Engineer: The surface this binder covers is a cysteine-bearing loop and a neighbouring helical stretch on an Fe-S protein from Roseateles.

The target sequence is: MTAPTALPADLDAPVTAENARRTPEGRVASPCINICKMHEPTALCRGCARTIPEIAGWSKSDDADRIRLLNLLPQRRALLAAHGALATEPPRG

The starting design, a minibinder of 88 residues, is: SRFMLEKIANDIAEVVKEDPNDAAQATALVLEMYGEEAEEILVSAFKRKMSKGELERFKEDVEKMPPDVRKKVVPLLDRAIREVEAAS

Folding the sequences together gives this model.
């Protein structure tokens, strides 16, 4: 496997298990993008594709559980997009 | 249910230390879904789990966030700060 070329720093690439950032403490960083809207039919956040309990429980989850959650996000984003509900970046204000 | 909401609120207050963006997002989403019923529970959890300084620092982070988050969360934090001050 070759190391991937560095992604452009200016893009909001969706967070996946493969591209997850690390906190200064070395832990898997949250995929939060500060979008504060639920899609009620799926119970998913339109921004990060997590449920409210998953967001609230992030600090208590270990890295293995965090990676498992991140692996679910691509299919959840596809579901949100099919509903026209996926948010891609926060509004600038 | 109220028991689930109390657990979520306590968890959110703990998330602030690691990731204030997640905590603010979760707070705003809970308020959106559960309304004023959740406000009392969230304020109570924040007061129990956070010092005044921690609440003020969290408010500073939230003030940089998009208007939808800011407009929902700042008033709740202002209330929590005032109530912590009144108790000290």

How do the two fit together?

Analyst: Every complex here is a computed model, so structures and outcomes are predictions rather than measurements. The binder's first helix runs along target Ile52, Ala56 and Ser59, with acidic side chains facing target Arg27, Lys60 and Arg66. Its second helix covers target Ile52, Ile55 and the loop around Cys32 and Cys36, and its fifth helix also reaches that loop.

Engineer: Each round mutates the incumbent, the best binder so far. What happens with I12K and D19H?

Analyst: Predicted binding is reduced. Binder Ile12, in the first helix, rests on target Ala56, while Asp19, in a binder loop, only grazes target Ser30. Putting a charge at a nonpolar contact may be the cost, but the variant has no reliable placement on the target, and the two effects cannot be separated.

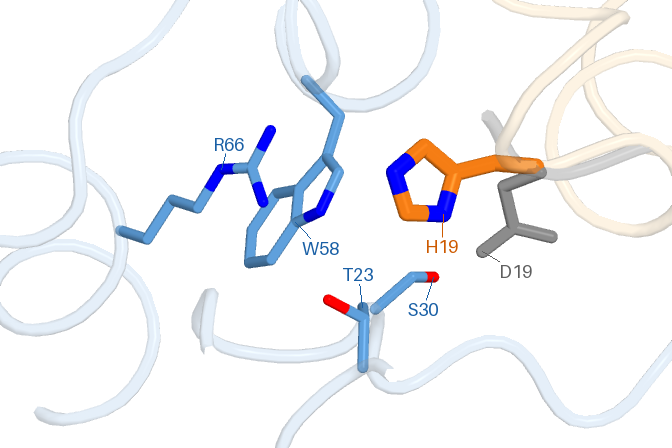
D19H overlaid on the earlier pose, with the old side chain gray, the new one orange, and target Thr23, Ser30, Trp58 and Arg66 blue. Dashes in these pictures mark polar contacts in a single prediction; a bond that most other predictions lack is treated as absent in the text.

Engineer: What about D11T, E18R and D22A?

Analyst: That combination ranks worse. Each original acid forms a salt bridge: binder Asp11 with target Lys60, Glu18 with target Arg27 and Arg66, and Asp22 with target Arg50. The new contacts are uncertain, but removing these acids and adding an arginine probably spoils the match to a positively charged surface.

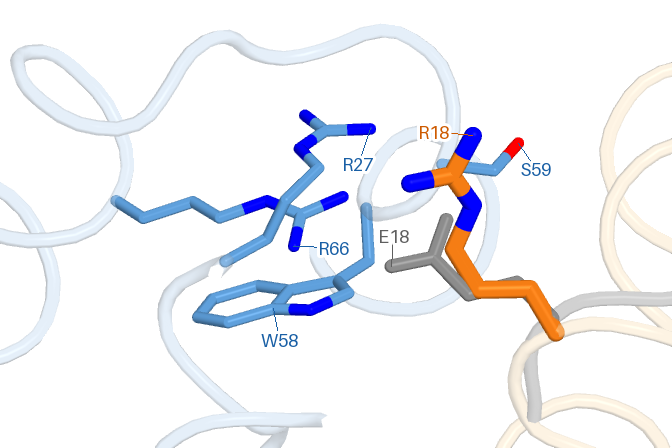
E18R overlaid on the earlier pose, near target Arg27, Trp58, Ser59 and Arg66.

Engineer: And D11Y alone?

Analyst: It is predicted to be damaging. Binder Asp11 lies against target Ala56 and pairs with Lys60. Tyrosine is bulkier and cannot form that salt bridge. Either difference could matter, as the model does not settle on a binding arrangement.

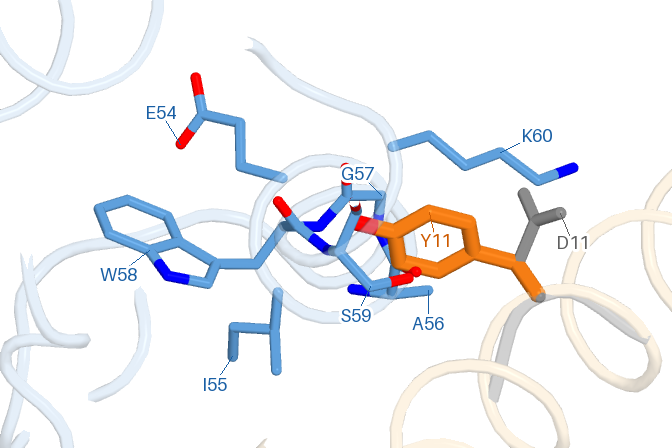
D11Y overlaid on the earlier pose, beside the target stretch from Glu54 to Lys60.

Engineer: How do V15H and L29W fare?

Analyst: Predicted affinity decreases. Binder Val15 sits on target Ala56, and Leu29, in the binder's second helix, nestles among target Cys36, Lys37, Met38, Cys45 and Ile52. Tryptophan may be too large for that site, and histidine too polar for its own, although there is no dependable pose to confirm either idea.

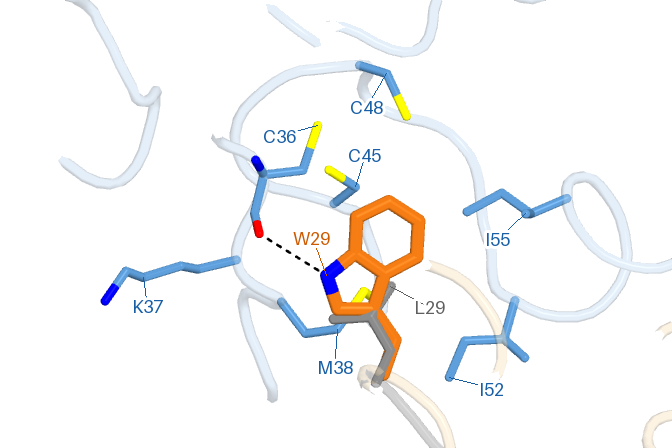
L29W among target Cys36, Lys37, Met38, Cys45 and Ile52.

Engineer: What comes of D11P, L29Q and V69E?

Analyst: They are predicted to diminish binding sharply, so the starting design remains the incumbent. Proline removes the acid facing target Lys60 and tends to break helices. Glutamine makes binder position 29 polar, and glutamate puts a charge where binder Val69 meets target Cys36. All are plausible costs, but the variant's position on the target is unresolved.

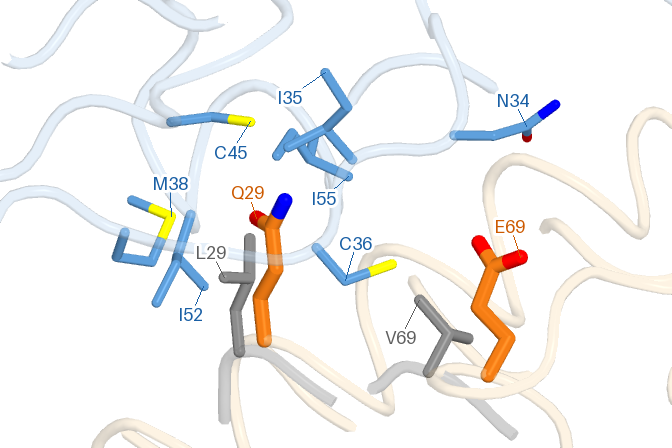
L29Q and V69E with target Asn34, Cys36, Met38, Cys45 and Ile52.

Engineer: What about V15L with V69I?

Analyst: Predicted binding is greatly improved, and both mutations are carried forward. Binder Leu15 keeps the contact with target Ala56 and extends to Ser59. In the fifth helix, binder Ile69 keeps target Cys36 and adds Asn34. Each side chain grows by one carbon and stays nonpolar, which seems to fill space at the interface, though neither can take the credit alone.

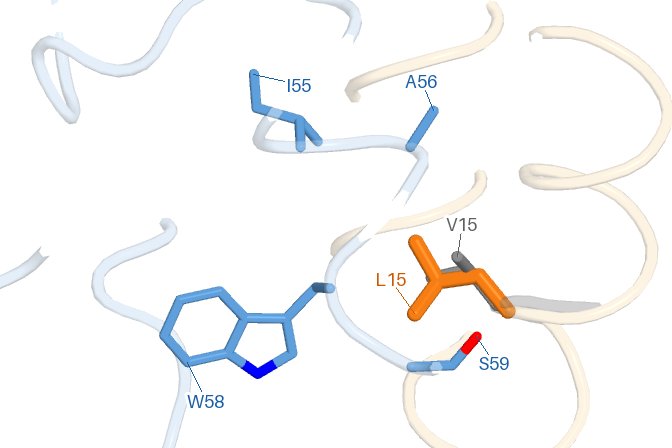
V15L beside target Ile55, Ala56, Trp58 and Ser59.

Engineer: On that incumbent, what do D22A and V30S do?

Analyst: The variant ranks worse. In the second helix, binder Asp22 hydrogen-bonds to target Ser30 and pairs with Arg50, whereas alanine does neither and merely brushes target Ile55. Serine in place of binder Val30 gives up most of the contact with target Ile52. Both the polar and the nonpolar losses could contribute.

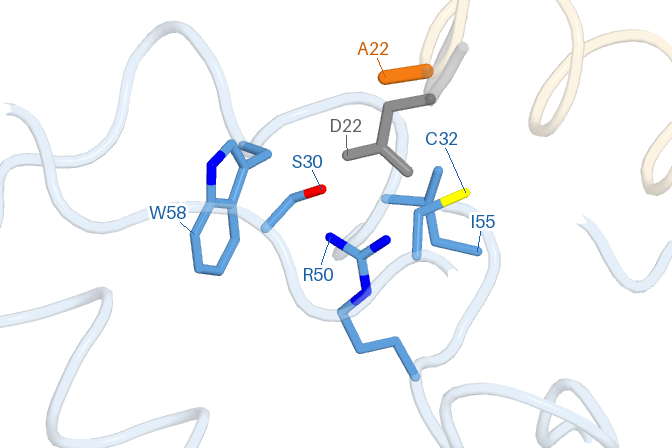
D22A with target Ser30, Cys32, Arg50, Ile55 and Trp58.

Engineer: And I12L with D19S?

Analyst: These are predicted to be tolerated, ranking about level with the incumbent, which stays. Binder Leu12 rests on target Ala56 as isoleucine does, so that contact remains nonpolar. Binder Asp19 hydrogen-bonds to target Ser30 in this incumbent's model, and serine only skims it, suggesting that the bond matters little.

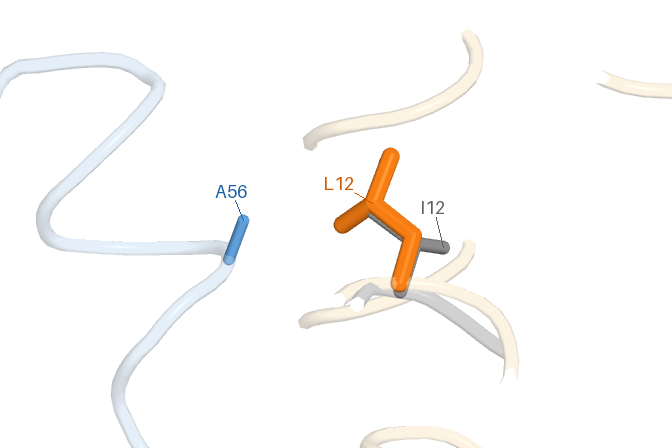
I12L next to target Ala56.

Engineer: What does A28E do?

Analyst: It is predicted to diminish binding. Binder Ala28, in the second helix, lies against target Cys36. Glutamate keeps that contact, but the adjacent binder Leu29 loses target Cys45. A larger, charged side chain here may stop the leucine from seating fully.

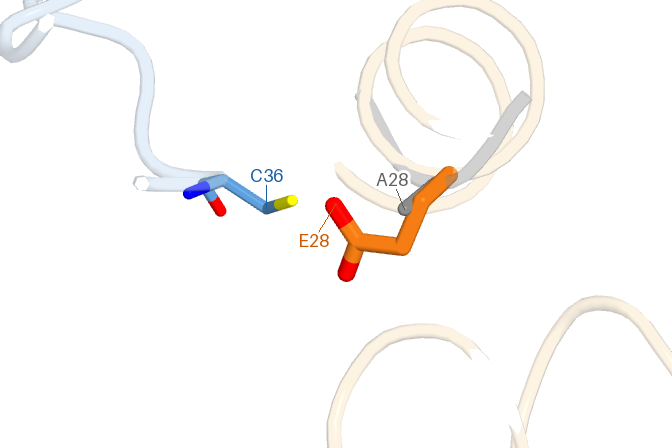
A28E next to target Cys36.

Engineer: How about L15K and A26V?

Analyst: Predicted affinity decreases steeply. Binder Leu15 covers target Ala56 and Ser59, and binder Ala26 faces target Ile55. Lysine brings charge to the first site, while branched valine may crowd the second. Those are inferences from the incumbent, since no trustworthy arrangement emerges for the variant.

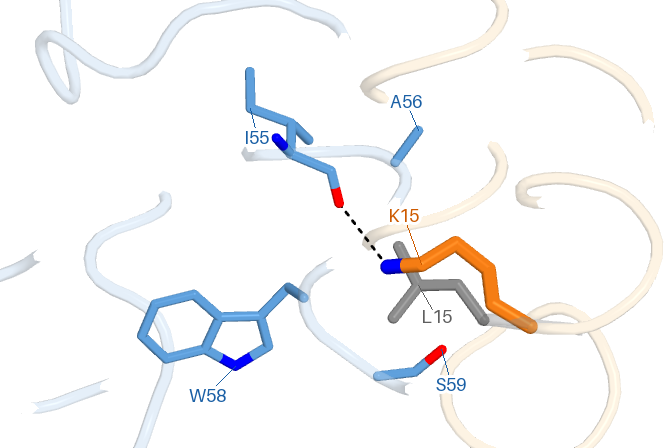
L15K with target Ile55, Ala56, Trp58 and Ser59.

Engineer: What is the effect of Q25V?

Analyst: It is predicted to boost binding and joins the incumbent. Binder Gln25, in the second helix, touches target Cys32 and hydrogen-bonds to the backbone of Ile35. Valine gives up that bond but lies against both Cys32 and Asn34, and binder Asp22 now reaches Cys32 too. Binder Lys7 also no longer sits close to the like-charged target Lys60. A compact nonpolar side chain apparently suits this loop better than a long polar one.

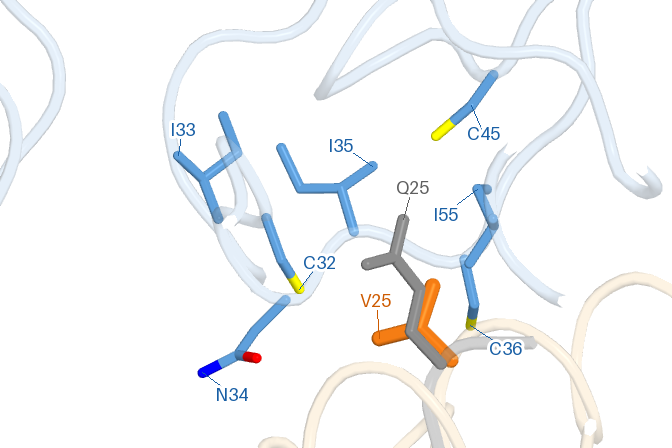
Q25V beside target Cys32, Asn34, Ile35 and Cys36.

Engineer: What happens with I8S, D11K and L15R?

Analyst: They are predicted to be severely damaging. All lie in the first helix. Serine shortens the side chain resting on target Ile52, lysine reverses the charge facing target Lys60, and arginine puts another positive charge by target Ala56 and Ser59. Lost packing and repulsion are likely causes, though the new contacts cannot be assigned.

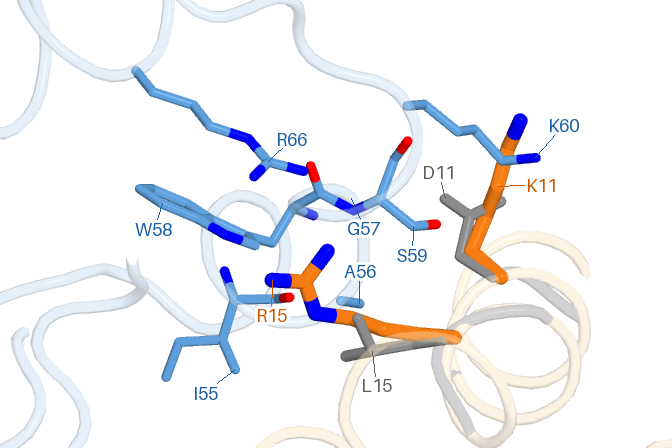
L15R and D11K overlaid on the earlier pose, near target Ala56, Ser59, Lys60 and Arg66.

Engineer: And N21L with L29V?

Analyst: That pair ranks far worse. Binder Asn21 hydrogen-bonds to target Asn34, while leucine there finds no lasting partner. Binder Val29 retains target Cys36, Met38 and Ile52 but falls short of Lys37 and Cys45. The effects spread, with binder Leu15, Ala26 and Val30 losing target Ala56, Ile55 and Ile52, respectively.

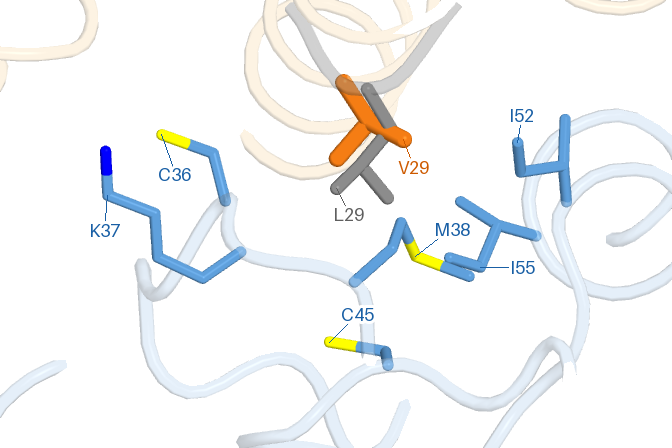
L29V among target Cys36, Lys37, Met38, Cys45, Ile52 and Ile55.

Engineer: What does L29V do by itself?

Analyst: Predicted binding is reduced, though less than with the pair. Valine again misses target Lys37 and Cys45, and binder Ala26 and Val30 again lose their contacts. A new salt bridge from binder Glu32 to target Lys37 does not make up for it. Leucine's reach seems to help seat the second helix, and the comparison suggests that N21L adds a cost of its own.

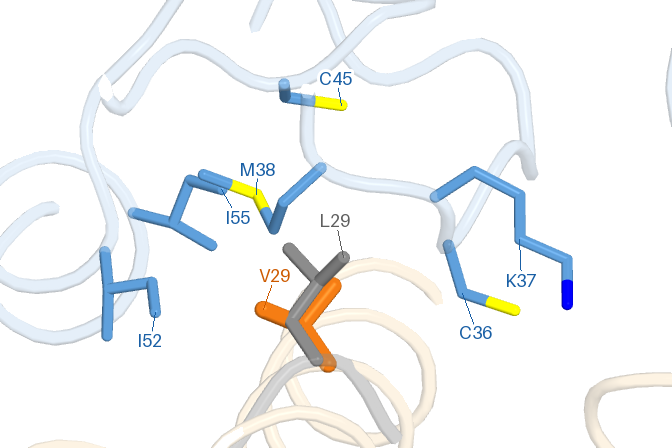
L29V as a single mutation, with target Cys36, Lys37, Met38, Cys45 and Ile52.

Engineer: How do N21L, V25T and D68W fare?

Analyst: Predicted affinity decreases greatly. Binder Leu21 cannot keep the hydrogen bond to target Asn34, and binder Thr25 holds target Cys32 but loses Asn34. In the fifth helix, binder Trp68 keeps aspartate's contact with target Pro91 and adds Cys36, yet packing elsewhere on target Cys45, Ile55 and Ala56 is reduced. A looser hold around Asn34 may be part of the cause.

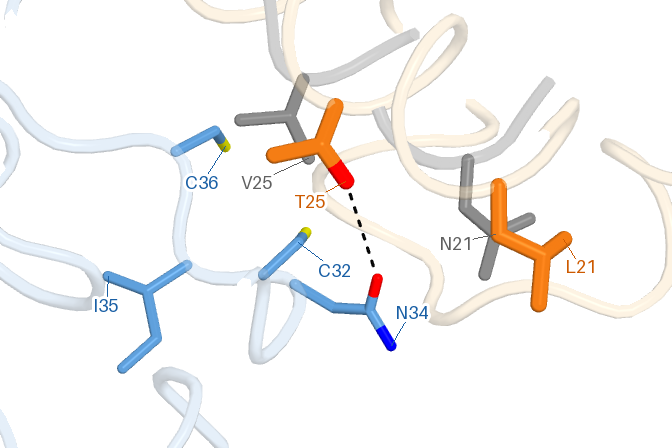
V25T and N21L beside target Cys32, Asn34, Ile35 and Cys36.

Engineer: What about E14D?

Analyst: Predicted binding is essentially unchanged, and the incumbent keeps Glu14. The shorter acid in the first helix still forms a salt bridge with target Lys60 and now lies against it, while nearby packing shifts. Charge seems to matter more than length here.

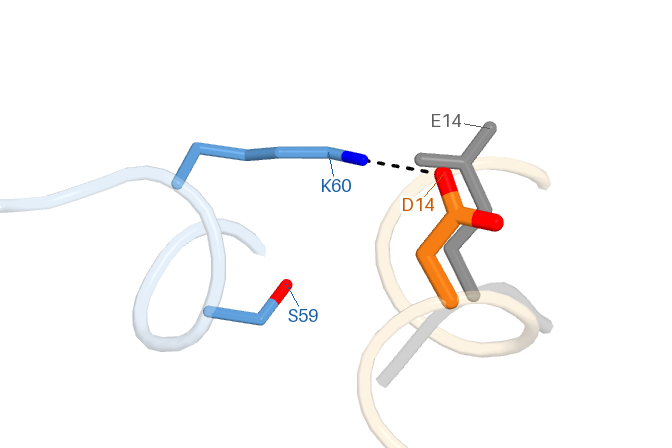
E14D with target Ser59 and Lys60.

Engineer: And D19E with I69V?

Analyst: The pair is predicted to be advantageous and enters the incumbent. Binder Asp19 now only grazes target Ser30, and the longer glutamate also brushes target Thr23 and Trp58. Binder Val69 keeps target Cys36 but loses Asn34. These contacts do not explain the gain, and they caution against crediting isoleucine for the earlier one.

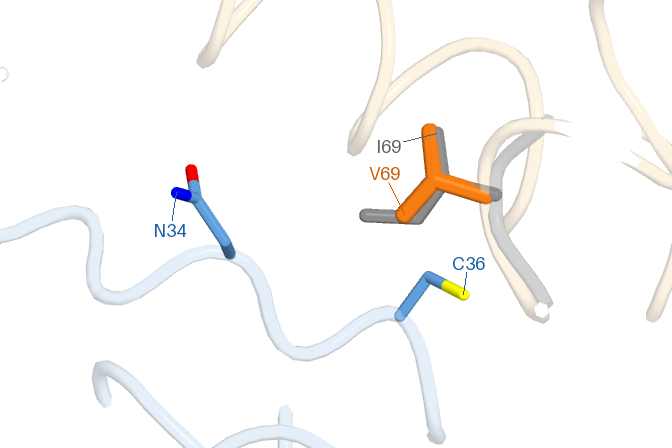
I69V beside target Asn34 and Cys36.

Engineer: What does A26L do?

Analyst: It ranks worse. Binder Ala26 touches target Ile55, and leucine adds Ile52 and Ala56. However, in the binder's first helix, Ile12 loses target Ala56, Asp11 stops packing against target Lys60, and Glu14 loses its salt bridge. The extra bulk probably wedges that helix away, so a local gain in contact costs more elsewhere.

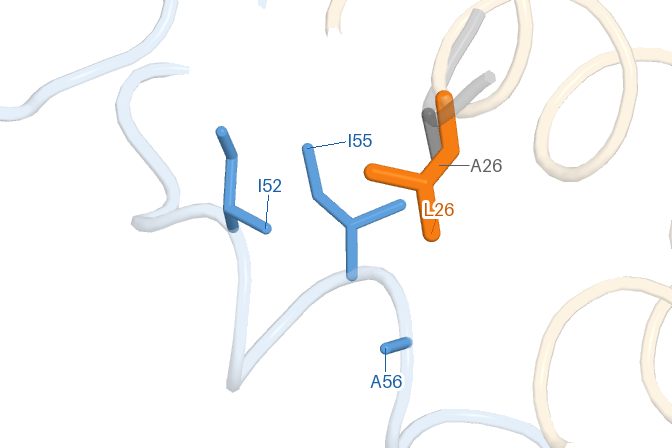
A26L with target Ile52, Ile55 and Ala56.

Engineer: What comes of E19T, A38G and V69I?

Analyst: Predicted affinity increases, and all three are kept. Binder Thr19 only skims target Trp58, and position 38, in the binder's third helix, makes no consistent target contact as alanine or glycine. Binder Ile69 regains target Asn34. Elsewhere, binder Glu32 gains a hydrogen bond to the backbone of target Met38, while binder Val25 and Val30 lose target Cys32 and Ile52, respectively. These mixed changes single out no cause.

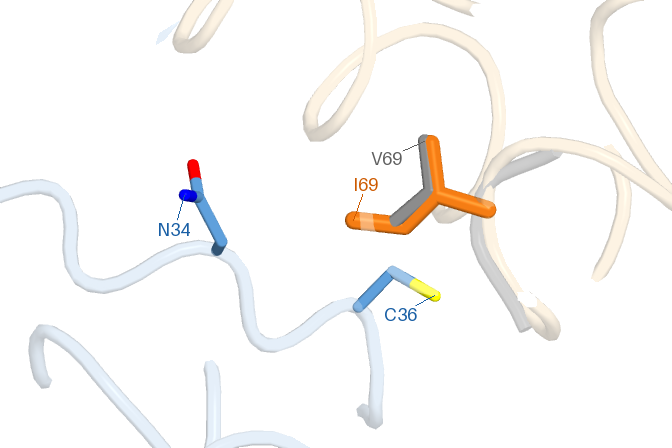
V69I beside target Asn34 and Cys36.

Engineer: Which design ranks best overall?

Analyst: That last variant, which ranks far better than the start and differs from it by V15L, D19T, Q25V, A38G and V69I.

Its sequence is: SRFMLEKIANDIAELVKETPNDAAVATALVLEMYGEEGEEILVSAFKRKMSKGELERFKEDVEKMPPDIRKKVVPLLDRAIREVEAAS

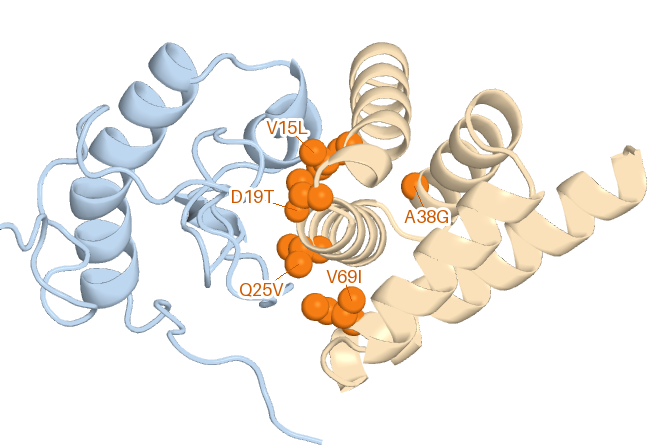
The final complex, with the target pale blue, the binder pale orange, and side chains that differ from the start as orange spheres.

Engineer: So what does this target want from a binder?

Analyst: The predictions favor a closely fitted nonpolar centre bordered by acids. The clearest evidence is in the binder's second helix, where single mutations support leucine at 29 among target Cys36, Met38, Cys45 and Ile52, valine at 25 against the target loop, and small alanines at 26 and 28. Combined mutations suggest keeping binder positions 8, 12 and 15 nonpolar, with leucine at 15, and keeping Asn21 for its hydrogen bond to target Asn34. Both valine and isoleucine at binder position 69 appear in improved designs, and loop position 19 accepts several polar residues.

Around that centre, the models favor acids at binder positions 11 and 14 facing target Lys60, at 18 facing target Arg66, and at 22 facing target Arg50. They disfavor replacing those acids with neutral or positive residues, putting charge on the nonpolar face, shortening Leu29, or adding bulk at position 26.